Nanobody design against a COX assembly mitochondrial protein

A helical surface that mixes greasy side chains with acidic and basic ones poses a chemical problem: a binder must cover the nonpolar parts without stranding a charge away from water or a partner. The site studied here was such a surface, on the COX assembly mitochondrial protein of Triparma laevis, and the binder was a nanobody (VHH). Nothing was tested at the bench, so all structures and effects on binding are computed predictions.

Target sequence, possibly a single domain of the protein: MSSAADRKDTGRDGRLNYSNQAEHALRKELSEIAKTACKENSVALGDCARKEGILVVFKCRKEKDALNSCLNVFTNEKAFEEYKQKRALELSQK

Starting nanobody: QVQLQESGGGLVQAGGSLRLSCAASGTFLRFLTVGWYRQAPGKERELVAGINPAGTTKYADSVKGRFTISRDNAKNTVYLQMNSLKPEDTAVYYCAVRKSGRISPESDYDYWGQGTQVTVSS

A model of the two together, with the target as the first chain:
Amino acid sequence: MSSAADRKDTGRDGRLNYSNQAEHALRKELSEIAKTACKENSVALGDCARKEGILVVFKCRKEKDALNSCLNVFTNEKAFEEYKQKRALELSQK
Amino acid sequence: QVQLQESGGGLVQAGGSLRLSCAASGTFLRFLTVGWYRQAPGKERELVAGINPAGTTKYADSVKGRFTISRDNAKNTVYLQMNSLKPEDTAVYYCAVRKSGRISPESDYDYWGQGTQVTVSS
């Protein structure tokens, strides 16, 4: 099911073409990397939510914005293209 | 298996420059926080410079304005450009990486290189 992440197909213009299944698997991998890297931000939001309760939407906005900014560093389109290129290079070196 | 390999150390006269490299295999430095540490004889290991996945950098006060950390994602390598070197910069320099996006002064990094000697003569 997710084993297709290792397949690659390099297009004419140097962009990497992956199957839809492979792209989904790679996005999932990158999401897990992001979750690990942003764990401290996630913990901070969780701590704030426990303290503020139903007021979390109003009182924990800084924590939420910090988490979203951290996650976006890893999951934006440029980061995903860089990840695809790195995985394609690894496969070609096999 | 993550491996880090430092290079670029050596002997240099005071006022000179060196560029250290930290090349990685088994991981993508693009998504890791990288720190350069140094340890002089009889002293504790200290953070010199760090760079995180967002491109944010941090420097020890003793090296600000003289050292520059940078990353080349295509080469999977982080550099430390050291200018205006002083004898007190003499140390073994280590690169280290961590999965967290925080540049930490603590020596709690996940992987470490073996180090490269920098010696600055007066």

Residues are numbered sequentially along each chain, not by an antibody scheme. In the starting model, F28 of the binder's CDR1 lay against target Y83, K86, R87 and E90. Binder R30 formed a salt bridge with target E82, and binder F31 rested on target L30, F74 and Y83. P53 of CDR2 also touched target F74. In CDR3, G101 made a backbone hydrogen bond with target A37, and R102 paired with target E40. Each mutant was compared with the parent sequence, meaning the best design up to that point. All replacements were in the binder.

1. L32F, in CDR1, was predicted to be deleterious. The leucine had no stable contact with the target, and the mutant could not be docked with confidence. A larger ring may have disturbed the loop, but the contacts offered no explanation. The parent sequence stayed.

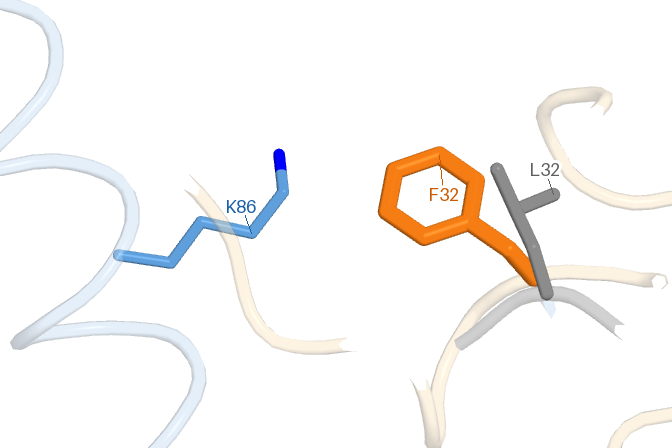
L32F near target K86, with the old side chain in gray, the new one in orange and target residues in blue. Only one of the repeated predictions is pictured each time, with dashes for its possible hydrogen bonds; the text goes by what most predictions agree on, which may be fewer bonds.

2. For A54N, in CDR2, the prediction was deleterious. The alanine had only grazed target V73, and with asparagine no reliable binding mode emerged. A larger, polar amide is plausibly a poor neighbor for a valine, which cannot hydrogen bond through its side chain. Alanine was kept.

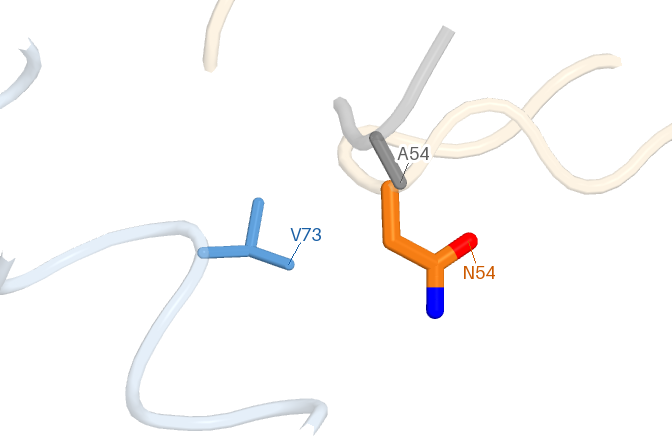
A54N beside target V73.

3. F28E/G101M was predicted to be beneficial and became the parent sequence. In CDR1, E28 gave up the phenylalanine's broad coverage but touched target K86 and formed a salt bridge with it, while sitting near the like charge of target E90. In CDR3, M101 preserved the backbone hydrogen bond to target A37 and added a side chain that lay against target A37, C70 and F74. The binder shifted, and its R30 settled against target E82. Methionine is well suited to such a nonpolar patch, but the gain could not be assigned to either replacement alone.

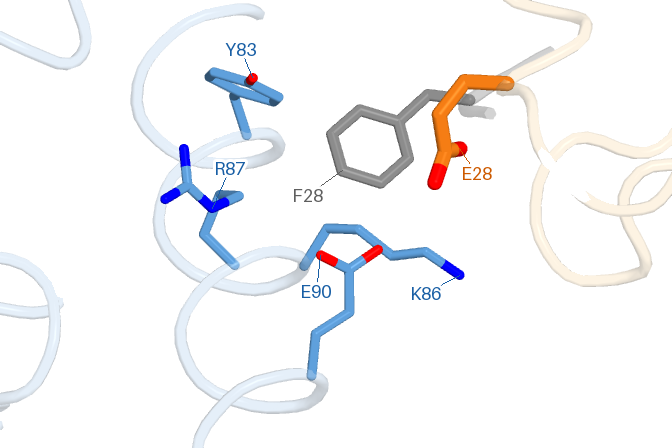
F28E with target Y83, K86, R87 and E90.

4. A54L/S100G was predicted to be strongly deleterious. In the parent sequence, A54 rested on target V73 and S100, in CDR3, hydrogen bonded to target E40; the mutant had no trustworthy placement. Leucine may have crowded the valine, while glycine removed a hydroxyl and may have loosened the loop. The effects could not be separated, and neither replacement was retained.

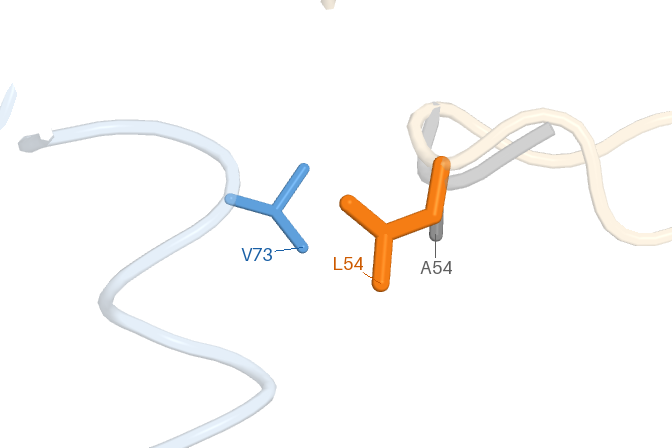
A54L near target V73, with the mutant overlaid on the parent's pose.

5. F31L/A54K came out as deleterious in the prediction and was dropped. Binder F31 had spanned target L30, I33, F74 and Y83, whereas leucine reached only F74. Binder K54 still touched target V73 and added a hydrogen bond to target S69. Elsewhere, R30 lost its close fit against target E82, and M101 its packing against target A37. A new hydrogen bond apparently could not repay the lost nonpolar contact, though either replacement might have been responsible.

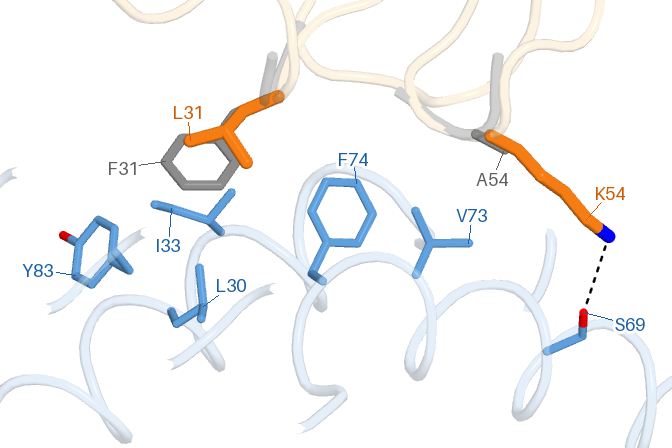
F31L/A54K among target L30, I33, S69, V73, F74 and Y83.

6. M101W was predicted to be highly deleterious. Methionine had fitted against target A37, C70 and F74, but tryptophan left the complex without a dependable pose. Both residues are hydrophobic, which suggested a problem of shape: a rigid double ring cannot bend into a space as a methionine chain can. M101 remained.

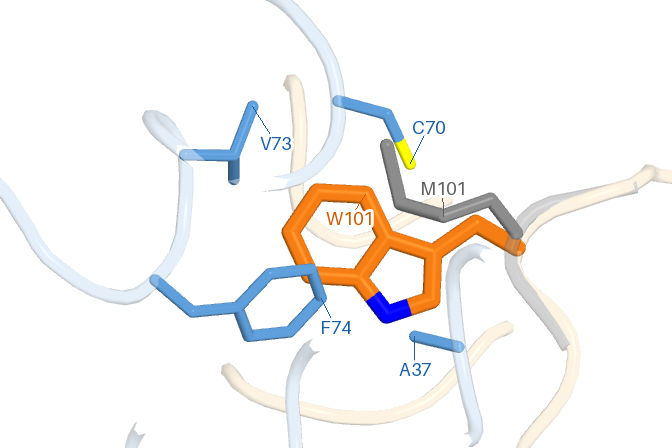
M101W overlaid on the parent's pose, with target A37, C70, V73 and F74.

7. R30K, in CDR1, was predicted to be severely deleterious. The arginine had lain against target E82 and formed a salt bridge with it, and the lysine mutant could not be placed reliably. Since the charge was unchanged, the longer reach of arginine and its flat, multiply hydrogen-bonding guanidinium group probably mattered. The parent sequence kept R30.

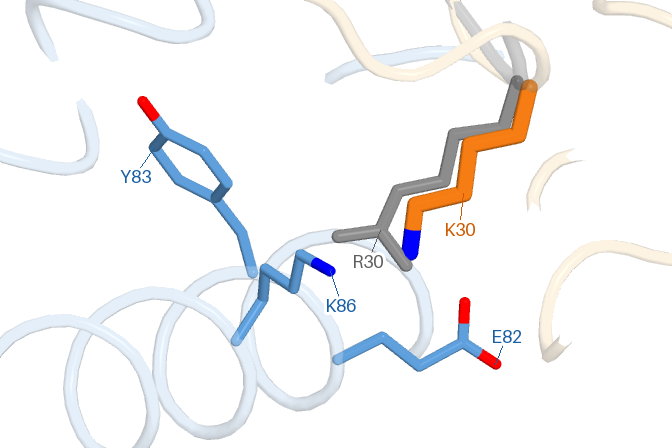
R30K overlaid on the parent's pose, with target E82, Y83 and K86.

8. S100R was predicted to be beneficial and was carried forward. The serine's hydrogen bond to target E40 gave way to contact between the arginine and target K39, while binder R30 lay less snugly against target E82. Two positive residues make unlikely partners, but their long hydrocarbon stems can touch while the tips reach water. That added contact may have accounted for the gain.

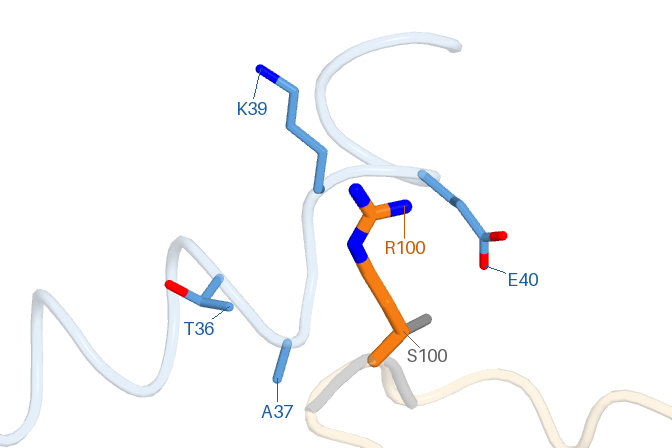
S100R with target T36, A37, K39 and E40.

9. With E28I the predicted effect was beneficial, and this mutant became the parent sequence. Isoleucine surrendered the salt bridge to target K86 but lay against both that lysine and target Y83. Binder N73, in the framework, gained a backbone hydrogen bond to target K86, while binder F31 lost touch with target I33. Exposed salt bridges are often worth little, and an uncharged residue able to reach the tyrosine seemed a better match near the acidic target E90.

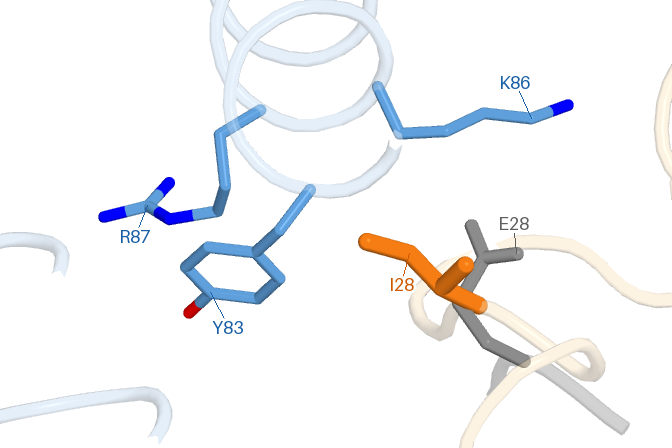
E28I with target Y83, K86 and R87.

10. M101V was predicted to be strongly deleterious. Methionine, by now resting on target C70, V73 and F74 and bonded through its backbone to target A37, gave way to a valine with no lasting target contact. Binder R30 picked up a hydrogen bond to the backbone of target V73, and binder N73 lost its bond to target K86. The short, branched valine probably could not reach the patch, and it was discarded.

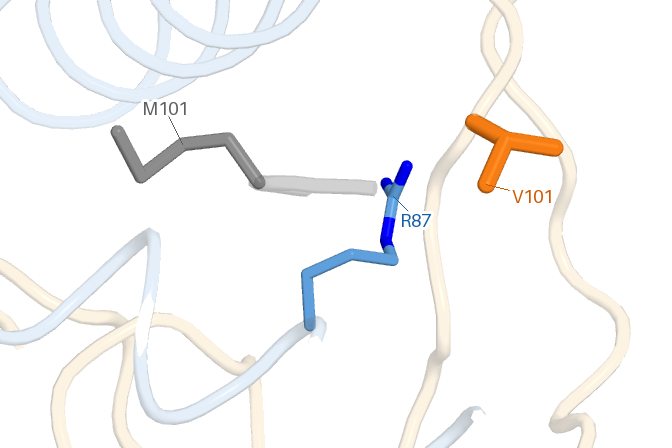
M101V with target R87, the parent binder overlaid on the mutant's pose.

11. L32F, made on the current parent sequence, was predicted to be neutral. The phenylalanine reached target I33, where leucine had no steady partner, and binder R98 gained a salt bridge with target E40. These additions brought no net advantage, so L32 stayed. The same replacement had been deleterious in mutant 1, showing that a predicted effect can depend on the surrounding sequence.

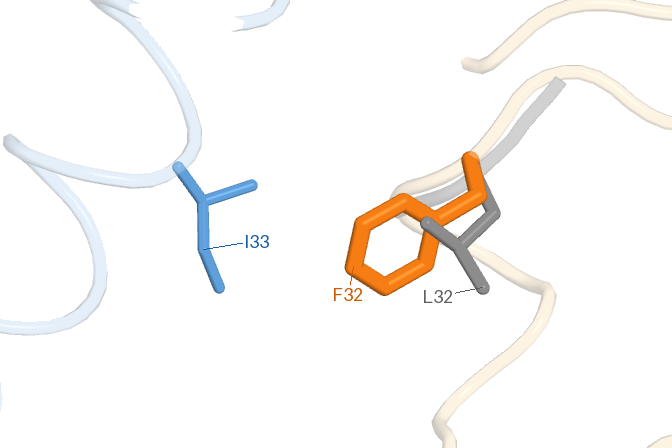
L32F beside target I33.

12. V34T/K99R was neutral in the prediction and was not adopted. Position 34, in CDR1, had no persistent target contact as either valine or threonine. In CDR3, R99 lay against target T36 as the lysine had. Binder R100 no longer held its charge close to target K39, but that relief yielded no overall gain.

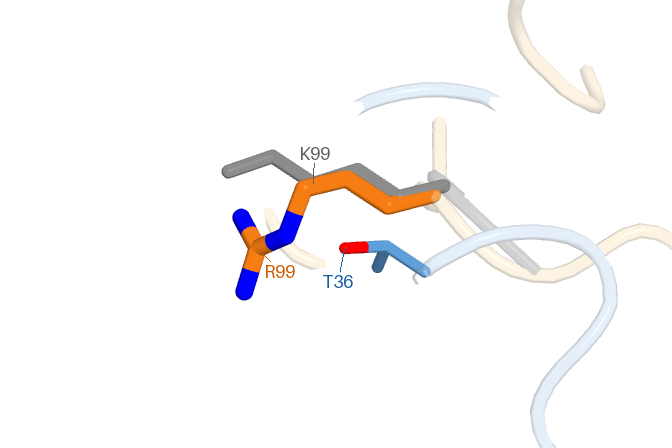
K99R beside target T36, in the V34T/K99R mutant.

13. K99R alone was predicted to be neutral. Arginine kept the contact with target T36 and added a backbone hydrogen bond with target A37. Either long, basic side chain appeared adequate here, in contrast to binder position 30, where the two had not been interchangeable. K99 stayed in the parent sequence.

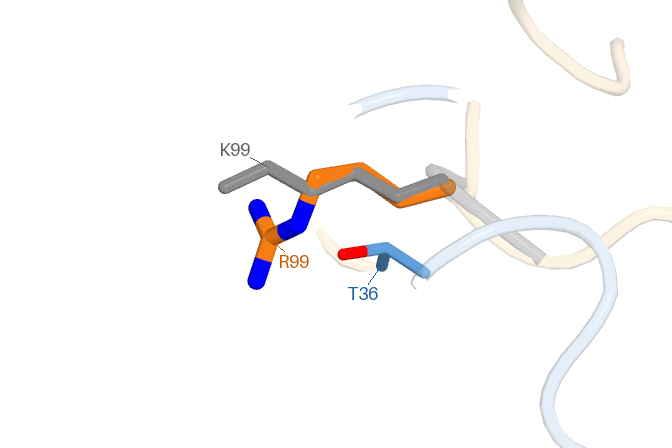
K99R as a single replacement, beside target T36.

14. For I28Q, the predicted effect was neutral, and isoleucine was retained. Glutamine touched target Y83 and K86 just as isoleucine had. Because glutamine resembles glutamate without the charge, this suggested that the gain in mutant 9 owed more to removing the acid than to adding a strongly hydrophobic group.

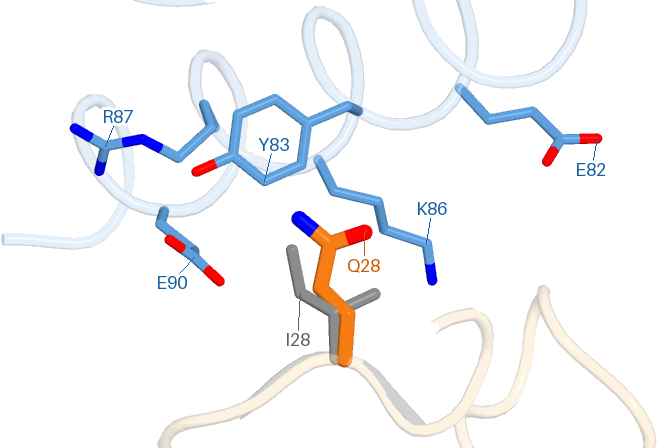
I28Q with target E82, Y83, K86, R87 and E90.

15. A54I was predicted to be highly deleterious. Both side chains touched target V73, so the contacts did not explain the loss. However, every mutant with a larger residue here, whether polar, charged or nonpolar, had fared worse, which pointed to limited room. Alanine stayed.

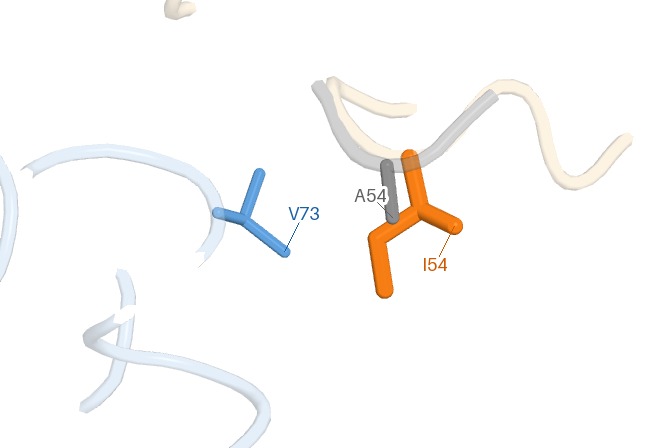
A54I beside target V73.

16. K99R/M101V was predicted to be severely deleterious and was set aside. The binder adopted a different pose, in which R99 lost target T36 and V101 merely brushed target I33, with the methionine's contacts all gone. Since K99R alone had been neutral and M101V alone strongly deleterious, valine was the likely cause.

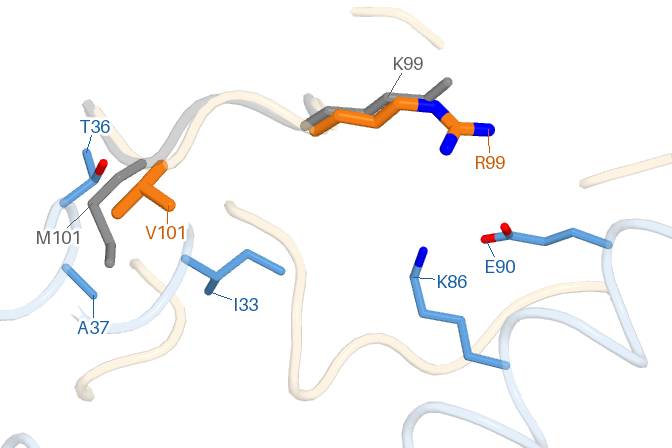
K99R/M101V with target I33, T36, A37, K86 and E90, the parent binder overlaid on the mutant's pose.

17. R100Q proved neutral in the prediction, so R100 remained. Arginine had touched target K39 at the price of bringing like charges together, whereas glutamine lay against target E40 instead. A positive charge thus seemed unnecessary, and a polar side chain longer than serine may have been what counted.

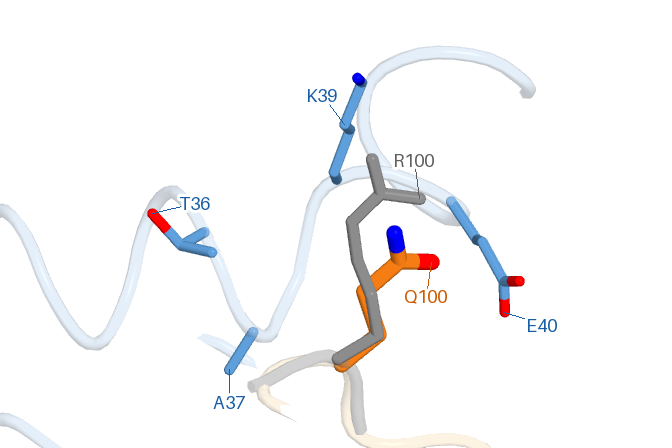
R100Q with target T36, A37, K39 and E40.

18. R30P/P53R was predicted to be strongly deleterious. Proline at binder position 30 lost the salt bridge and scarcely reached target E82. Binder R53 took over that salt bridge, kept the contact with target F74, and both touched target V73 and hydrogen bonded to its backbone. Supplying the charge from CDR2 did not rescue the mutant, perhaps because moving a proline altered both loops. The replacements were not tested separately, and neither was kept.

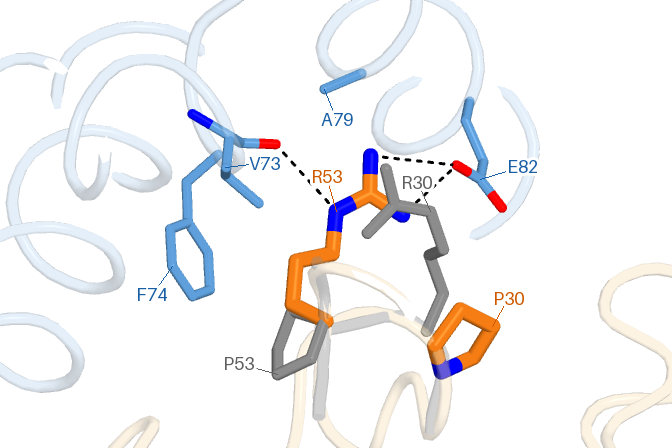
R30P/P53R with target V73, F74, A79 and E82.

The best design was mutant 9, which differed from the start by F28I/S100R/G101M. It was predicted to be a large improvement on the starting nanobody, although its modelled interface was only moderately confident.

Final nanobody: QVQLQESGGGLVQAGGSLRLSCAASGTILRFLTVGWYRQAPGKERELVAGINPAGTTKYADSVKGRFTISRDNAKNTVYLQMNSLKPEDTAVYYCAVRKRMRISPESDYDYWGQGTQVTVSS

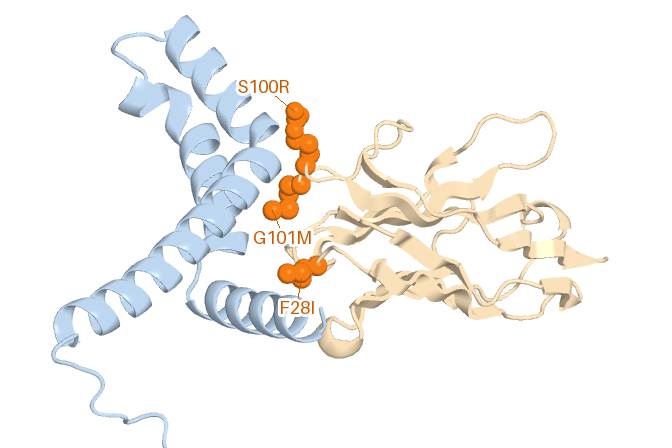
The whole final complex, with the target in pale blue, the binder in pale orange and side chains that differ from the start as orange spheres.

For this target, the predictions favored a nonpolar center with polar or charged residues at its edges. Binder position 101 was best served by a long, flexible methionine covering target C70, V73 and F74, with its backbone bonded to target A37. Binder F31 supplied an aromatic ring against target L30, F74, A79 and Y83, while P53 touched target F74 and a small A54 fitted against target V73. Target E82 was best met by arginine at binder position 30.

The edges were more permissive. The predictions favored uncharged isoleucine or glutamine at binder position 28, against target Y83 and K86; arginine or glutamine at 100, near target K39 and E40; and lysine or arginine at 99, beside target T36. They disfavored tryptophan or valine at 101, enlarging 54, replacing R30 even with lysine, and an acid at 28.